The starting design is a 64-residue minibinder whose two helices, joined by a loop, lie against an FHA domain-containing protein from Microcoleaceae. The structures and binding effects described here are computed, not measured, with a model's score of the interface deciding each comparison.

Target sequence: MSSGFGSDPIFQARLTPDNAKLLVRNSSSANQKFPLSQIRAIIGRSDAPMSIADIDLTECKIDNKSAISRRHAVIEWVEGKLQIIDLDSTNGTFVNGKQLLTTAPRQPSSPEILKSGDIIKLGNIELEVIADG

Starting binder sequence: QASREKRYDARQLKREMQDIYREFRRVINSDGGNNPDARRFLETAYAYYQYLYRRYLALKKALQ

Computed backbone of the complex, before any changes:
């Protein structure tokens, strides 16, 4: 098997805005990819005309249900690091099973640094951070 | 240099904060305080505004 070689993907190229993407892991939109080329992007469900998400998970449904808030989370580049922040979403944001906690209602969470291979869960939708390029 | 990028980003954050503030006022002035859908919208906008503000302050501190 190829797993033991120094070229193992788990130690891939550093995430950059040019190669980083979110890969939808489940739902009706599995395998869709979203580039992470913007300094910051709102992840959520668009409800035009009042709200439009940069990373739009409107079509990502499980059992015809969506658990994604309109402004669920923001994903951002800060000092070369990719980070995610929950925007006091109804159903929460999790990174590798750890919920991002807010300190009070209507407040964003502390940022969580992301790396390639991390699994982000927004409500019932799972996204994988990948370096694709 | 790095300061130029931070100043640009701070201006963009400030612009977004102004846009959110204008939207907040527009919804409130249209009787949004008594409309549950509008209140829910305002609550999600508030968390985003707070995020923008925190980022803005962090950039200003880094530029000092």
């Amino acid at each position: 098997m190829s797993s033991g070689f120094g070229s193992d993907p788990i130690f891939q190229a550093r995430l950059t805005p040019d190669n980083a993407k979110l890969l939808v892991r489940n739902s009706s939109s599995a395998n869709q990819k979203f580039p992470l080329s913007q300094i910051r992007a709102i992840i959520g469900r668009s409800d035009a005309p009042m709200s439009i998400a940069d990373i739009d998970l409107t079509e990502c449904k499980i059992d015809n249900k969506s658990a994604i808030s309109r402004r669920h989370a923001v994903i951002e580049w800060v000092e070369g690091k990719l980070q995610i922040i929950d925007l006091d979403s109804t159903n929460g944001t999790f990174v590798n099973g750890k919920q991002l906690l807010t300190t009070a209602p209507r407040q964003p969470s502390s940022p969580e640094i992301l790396k390639s291979g991390d699994i982000i869960k927004l409500g019932n939708i799972e996204l994988e951070v990948i370096a694709d390029g | 240099q790095a300061s130029r990028e931070k100043r640009y980003d701070a201006r963009q954050l400030k612009r977004e904060m102004q846009d959110i503030y204008r939207e907040f006022r527009r919804v409130i002035n249209s009787d949004g305080g008594n409309n549950p859908d509008a209140r829910r919208f305002l609550e999600t906008a508030y968390a985003y505004y707070q995020y923008l503000y925190r980022r803005y302050l962090a950039l200003k501190k880094a530029l000092q």

The second helix makes most of the contacts. Binder F41, A47 and Y48 rest mainly on target loops, while binder Y51 and R55 reach the strands around target E76. On the first helix, binder D9 and L13 meet target R40. Each candidate is built on the incumbent, the best design so far, and compared with it. Swaps always refer to the binder.

The first candidate is E16P+Q50V+R54Y. Binder E16 only grazes target R40, binder Q50 lies on target P108, and binder R54 rests on that proline and hydrogen-bonds to its backbone and to target Q107. The combination is computed to be strongly unfavorable, and the model cannot place it with confidence. Proline may disrupt the first helix, and tyrosine may not replace the arginine's hydrogen bonds, but the effects cannot be separated.

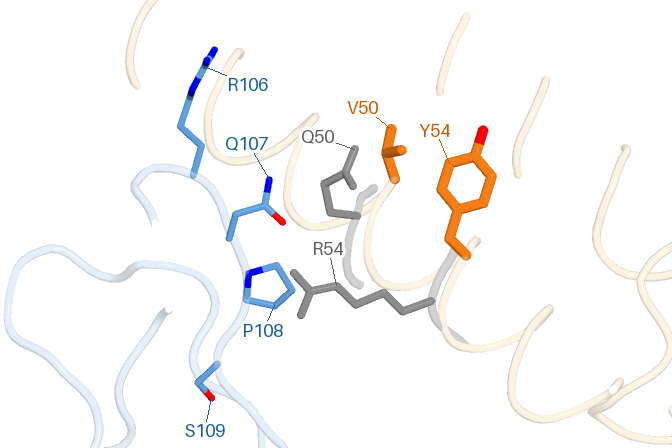
R54Y and Q50V are overlaid on the incumbent's pose near target R106, Q107, P108 and S109, with old side chains gray, new ones orange and target residues blue. The close-ups each come from a single predicted structure, whose polar contacts are dashed; the text counts only contacts that most of the models share.

Y46W enlarges an aromatic side chain that leans on target R106. The score is essentially unchanged, and the incumbent stays. Tryptophan leans on the same arginine, so the larger ring seems to add little.

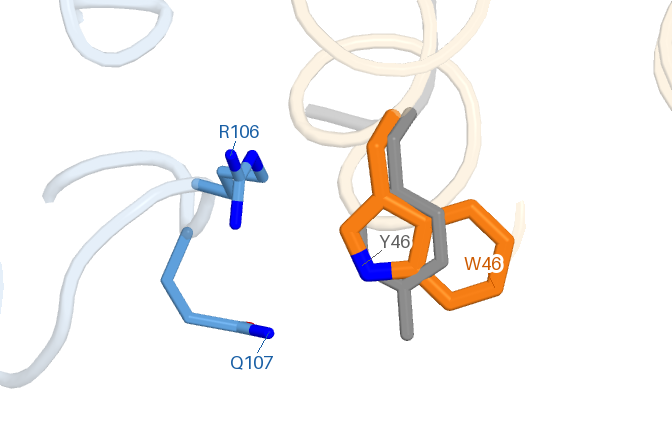
Y46W is shown beside target R106 and Q107.

D9E+Y48N+L52M alters the salt bridge from binder D9 to target R40, the packing of binder Y48 against target I42, R71 and L87, and the slight contact of binder L52 with target R40. It is predicted to diminish binding sharply. No reliable pose emerges. A small polar asparagine plausibly covers the hydrophobic I42 and L87 poorly, though the other swaps may contribute.

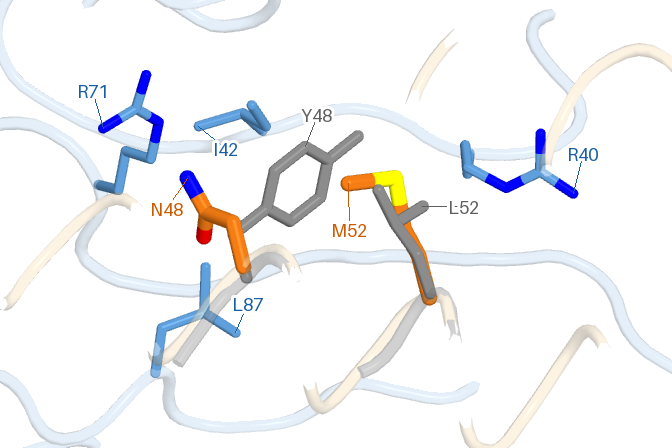
Y48N and L52M are overlaid on the incumbent's pose near target R40, I42, R71 and L87.

R55I replaces an arginine that forms a salt bridge with target E76 and lies against target V78. By the score it is far inferior, and its placement is uncertain. Isoleucine is short, branched and uncharged, so it probably lacks both the reach and the charge that suit this acidic site.

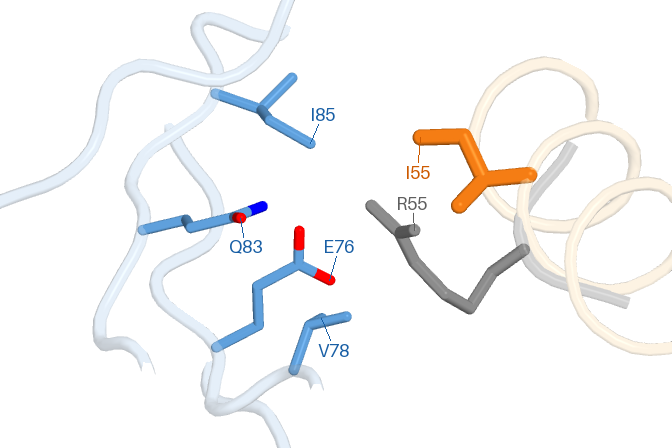
R55I is overlaid on the incumbent's pose near target E76, V78 and I85.

D9E, now alone, lengthens the acid paired with target R40 by one methylene. The swap is computed to be unfavorable. Glutamate only brushes the arginine, and new contacts from binder D37 to target R70 and from binder Y51 to target R40 do not compensate. In this pose, the salt bridge appears to depend on length as well as charge.

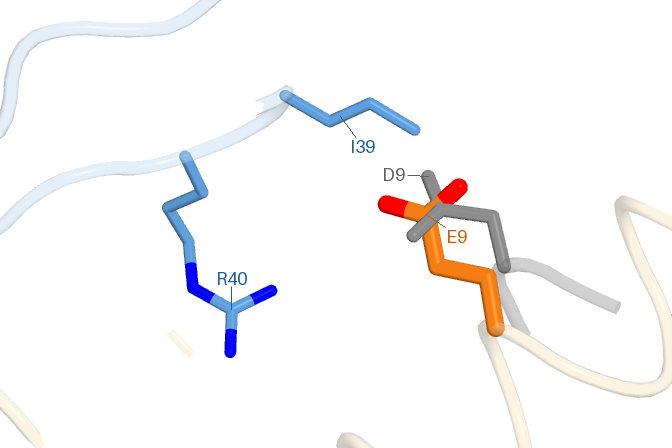
D9E is shown with target I39 and R40.

Y51E changes a tyrosine that sits among target V74, E76, I85 and P108 and hydrogen-bonds to E76. Predicted binding diminishes greatly, and no dependable pose is found. The likely cause is twofold: a ring leaves a largely nonpolar patch, and a negative charge arrives beside the target's glutamate.

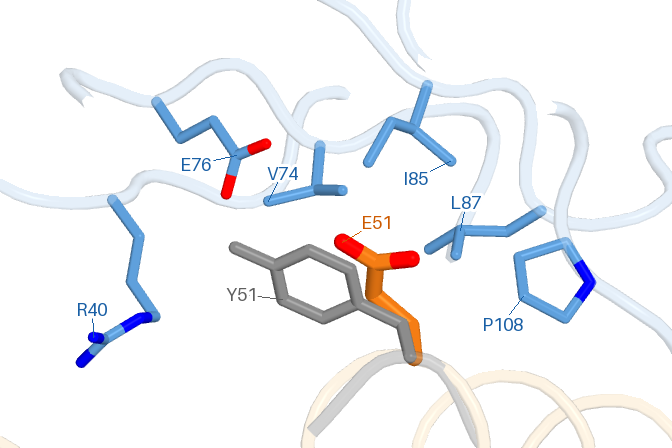
Y51E is overlaid on the incumbent's pose near target V74, E76, I85 and P108.

L13Y+Y46A+Y51R replaces that same tyrosine, along with binder L13, which touches target R40, and binder Y46, which touches target R106. This candidate is much inferior by the score and has no convincing placement. Arginine could in principle pair with target E76, but it may be a poor substitute for the ring. The other swaps cannot be judged from this result.

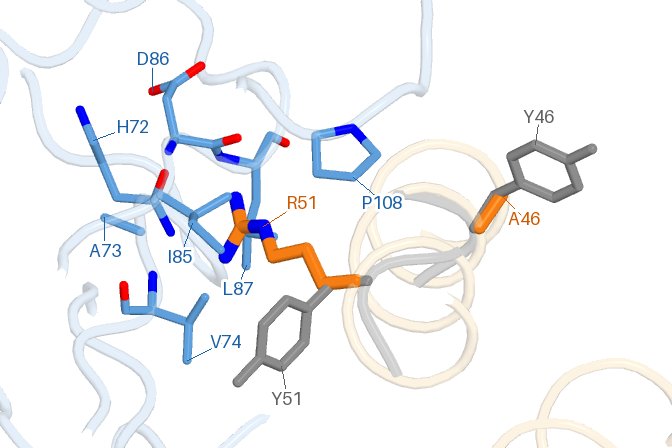
Y51R and Y46A are overlaid on the incumbent's pose near target V74, I85, L87 and P108.

Y48R+R54F+R55E acts on the binder residues facing target I42, R71 and L87, target Q107 and P108, and target E76 and V78, respectively. Together the swaps are computed to be highly unfavorable, leaving the pose unresolved. Repulsion is a reasonable suspect, since the new arginine would lie near target R71 and the new glutamate near target E76.

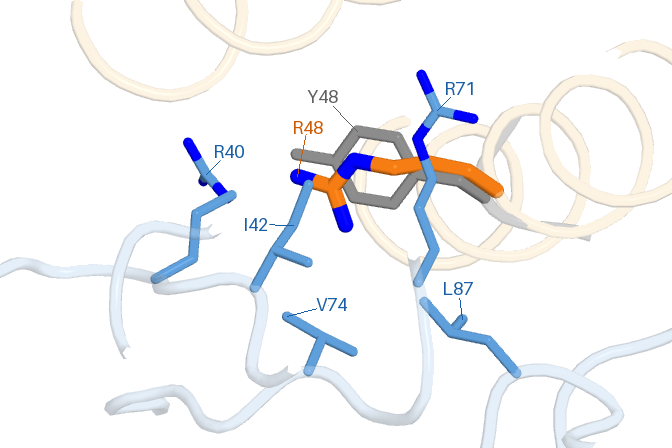
Y48R is overlaid on the incumbent's pose near target R40, I42, R71 and L87.

T44N replaces a second-helix threonine that makes only glancing contact with target R71. The swap is predicted to boost binding, and this candidate becomes the incumbent. Asparagine packs against target R71 and hydrogen-bonds to the backbone of target L87 and D88. Its amide reaches farther than the threonine hydroxyl, which probably lets it engage the loop's exposed main chain. Binder D37 also gains a salt bridge to target R70.

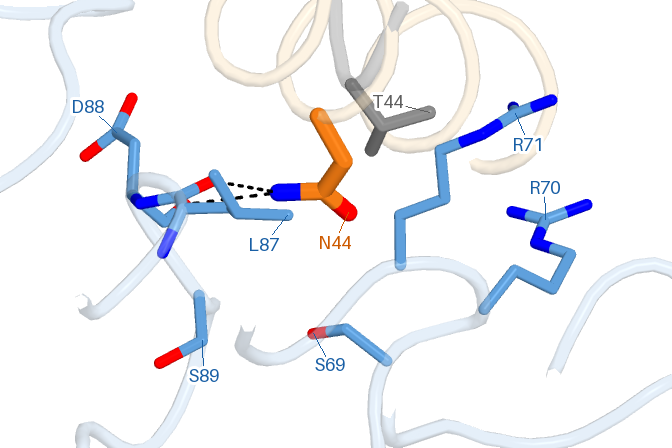
T44N is shown among target R70, R71, L87 and D88.

F41D+Y46A+Y48L replaces three aromatic residues. Binder F41 now lies on target M50, I52 and R70, binder Y46 on target R106, and binder Y48 on target I42, R71 and L87. The result is superior by the score, and all three swaps are carried forward. Aspartate forms a salt bridge with target R70, alanine still touches target R106, and leucine keeps hold of target I42 and L87. Binder A45, A47 and L52 gain contacts with target R71, P108 and R40, respectively. The new charge pair and a closer fit of smaller side chains may both help, but no single swap can be credited.

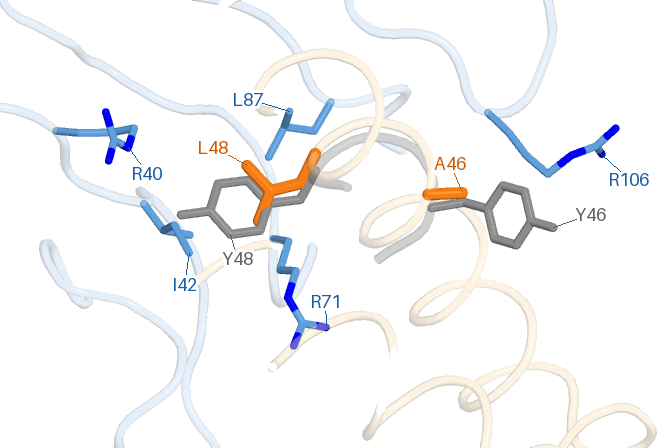
Y48L and Y46A are shown with target I42, R71, L87 and R106.

Y51F removes only the hydroxyl through which binder Y51 hydrogen-bonds to target E76. It is predicted to diminish binding severely. The ring still packs on target V74, E76, I85 and P108 and adds target R40, but the hydrogen bond is gone, as is a salt bridge from binder E16 to target R40. Taken with the glutamate and arginine variants, this suggests that the site needs ring and hydroxyl together.

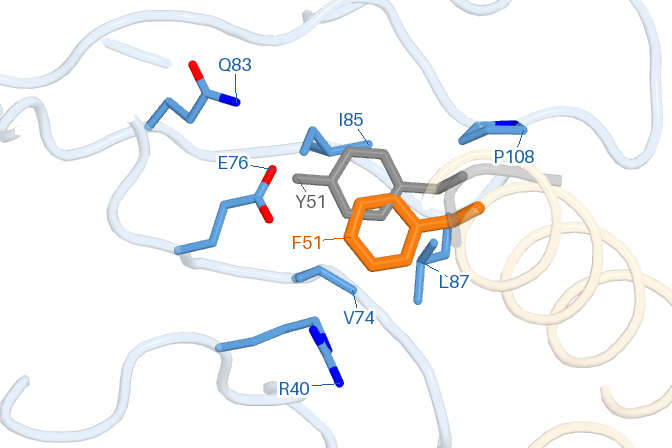
Y51F is shown among target R40, V74, E76, I85 and P108.

Next comes R40F+D41E+A46S. In the incumbent, binder R40 hydrogen-bonds to target T90 and the backbone of target D88, binder D41 pairs with target R70, and binder A46 touches target R106. The set is computed to be very unfavorable. Serine keeps its contact, but phenylalanine finds no stable partner and glutamate only skims target R70 and R71. Binder N44 also loses its bond to the target L87 backbone. The loss probably reflects a weakened polar network along these loops.

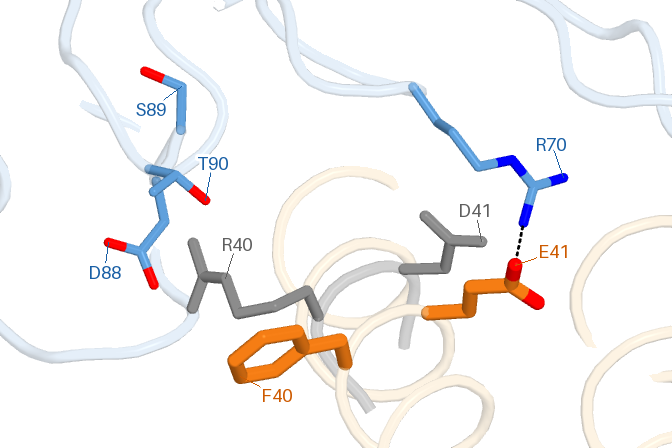
D41E and R40F are shown with target R70, D88, S89 and T90.

Q12R+Q50N+R55L changes binder Q12, at the fringe of target R40, binder Q50, on target P108, and binder R55, which pairs with target E76 and touches target V78 while lying near the like-charged target R40. The score places it far below the incumbent. The new arginine just reaches target Q38 and D54, and asparagine hydrogen-bonds to the target R106 backbone. Leucine packs on target R40, abandoning E76 and V78. That loss echoes R55I and may be the main cost.

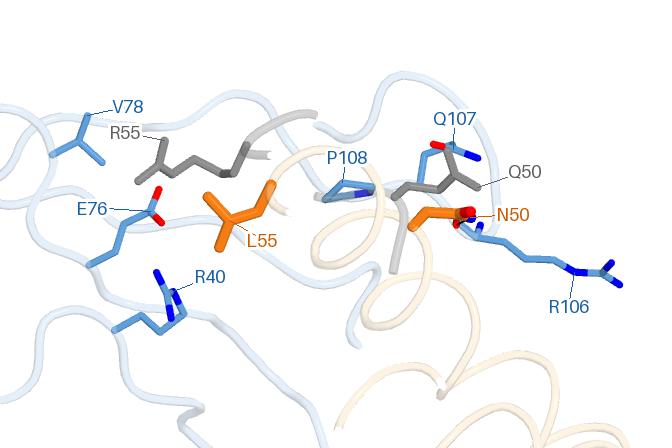
Q50N and R55L are shown with target R40, E76, V78, R106, Q107 and P108.

L13M+D41E+R55Y revisits the binder's packing on target R40 and its salt bridges to target R70 and E76. A large drop in binding is predicted, with no trustworthy pose. Disturbing both charge pairs at once is a plausible cause, although methionine's part is unknown.

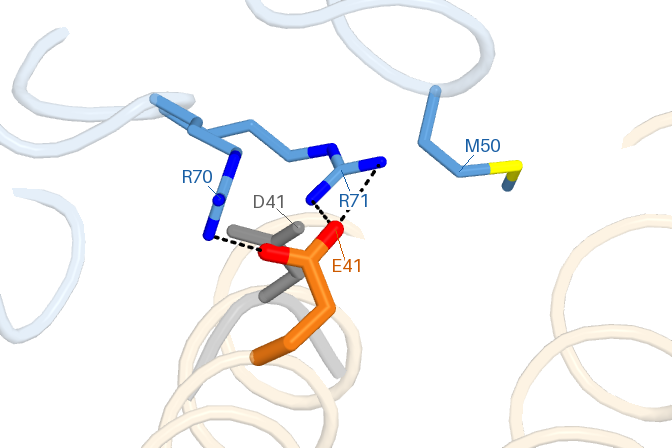
D41E is shown with target M50, R70 and R71.

Q50V, on its own, puts a branched nonpolar residue where glutamine rests on target P108. It is computed to be about neutral and is not adopted. Valine touches the same proline, so the amide seems dispensable. The first candidate's result therefore more likely comes from E16P or R54Y, though the incumbent has since changed.

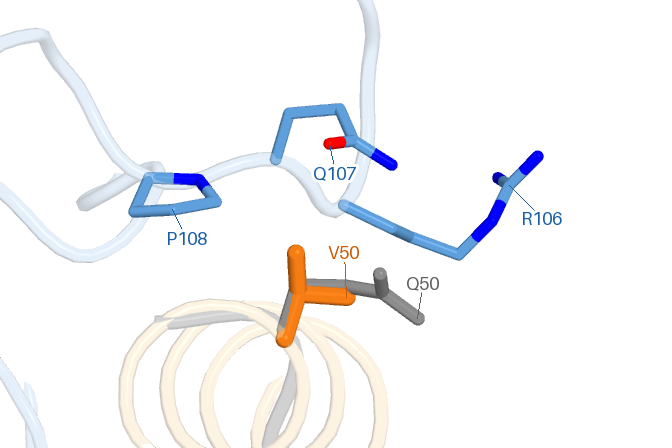
Q50V is shown beside target R106, Q107 and P108.

L13Y+F24Y+G32Y introduces tyrosines at binder L13, which packs on target R40, and at binder F24 and the loop residue G32, neither of which has a lasting target contact. The combination is predicted to boost binding and takes over as the incumbent. Binder Y13 keeps target R40 and extends to hydrogen-bond with target E76, binder Y32 settles on target P49, and binder Y24 stays out of contact. The added reach at positions 13 and 32 may explain the gain, though neither is tested alone. The earlier candidate containing L13Y also lacked binder Y51, which could account for the contrast.

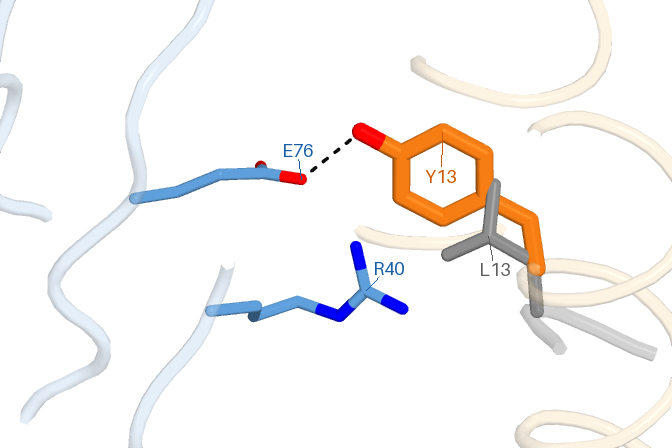
L13Y is shown with target R40 and E76.

D19M+R40K+Y51F changes binder D19, which has no persistent contact, binder R40, now salt-bridged to target D88 and hydrogen-bonded to its backbone and to target T90, and binder Y51, hydrogen-bonded to target E76. It is far inferior by the score. Methionine makes no steady contact, and lysine merely rests on target T90. Both phenylalanine and binder Y13 lack a hydrogen bond to target E76, although binder R55 regains its salt bridge there. Y51F alone is already costly in the predictions, so lysine's share is uncertain.

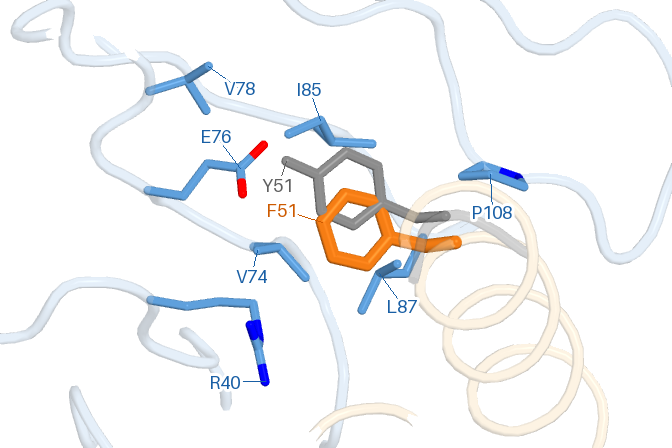
Y51F is shown among target R40, V74, E76, I85 and P108.

The best design overall is thus the start with L13Y+F24Y+G32Y+F41D+T44N+Y46A+Y48L. It is far superior to the start by the score, and its interface is predicted with confidence.

Final binder sequence: QASREKRYDARQYKREMQDIYREYRRVINSDYGNNPDARRDLENAAALYQYLYRRYLALKKALQ

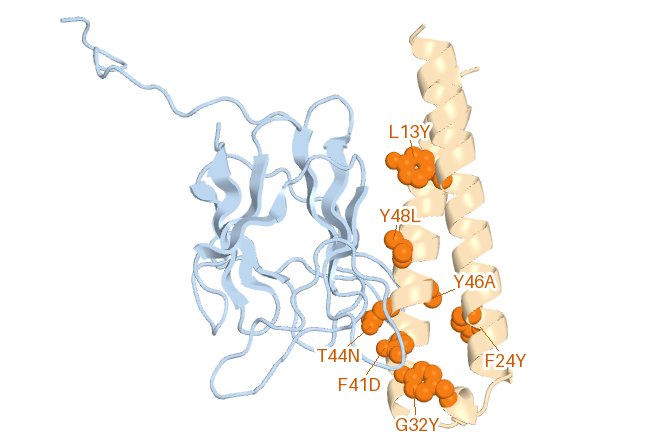
The final complex is shown with the target pale blue, the binder pale orange and the side chains that differ from the start as orange spheres.

On the target's strands, the predictions favor tyrosine at binder position 51, with its ring on target V74, I85 and P108 and its hydroxyl on target E76. They also favor arginine at binder 55, even though its salt bridge is absent from the final model. Leucine at binder 48 suits target I42, V74 and L87, and tyrosine at binder 13 spans target R40 and E76.

Along the loops, the predictions favor asparagine at binder 44 for the backbone of target L87 and D88. With evidence only from combined swaps, they also favor arginine at binder 40 for target D88 and T90, aspartate at 41 for target R70, arginine at 54 for target Q107 and P108, and tyrosine at 32 for target P49. Binder positions 46 and 50 appear tolerant. The changes to avoid are removing the ring or hydroxyl at 51, replacing the arginine at 55, lengthening the aspartate at 9 and, less certainly, lengthening the aspartate at 41 or putting a polar or charged side chain at 48.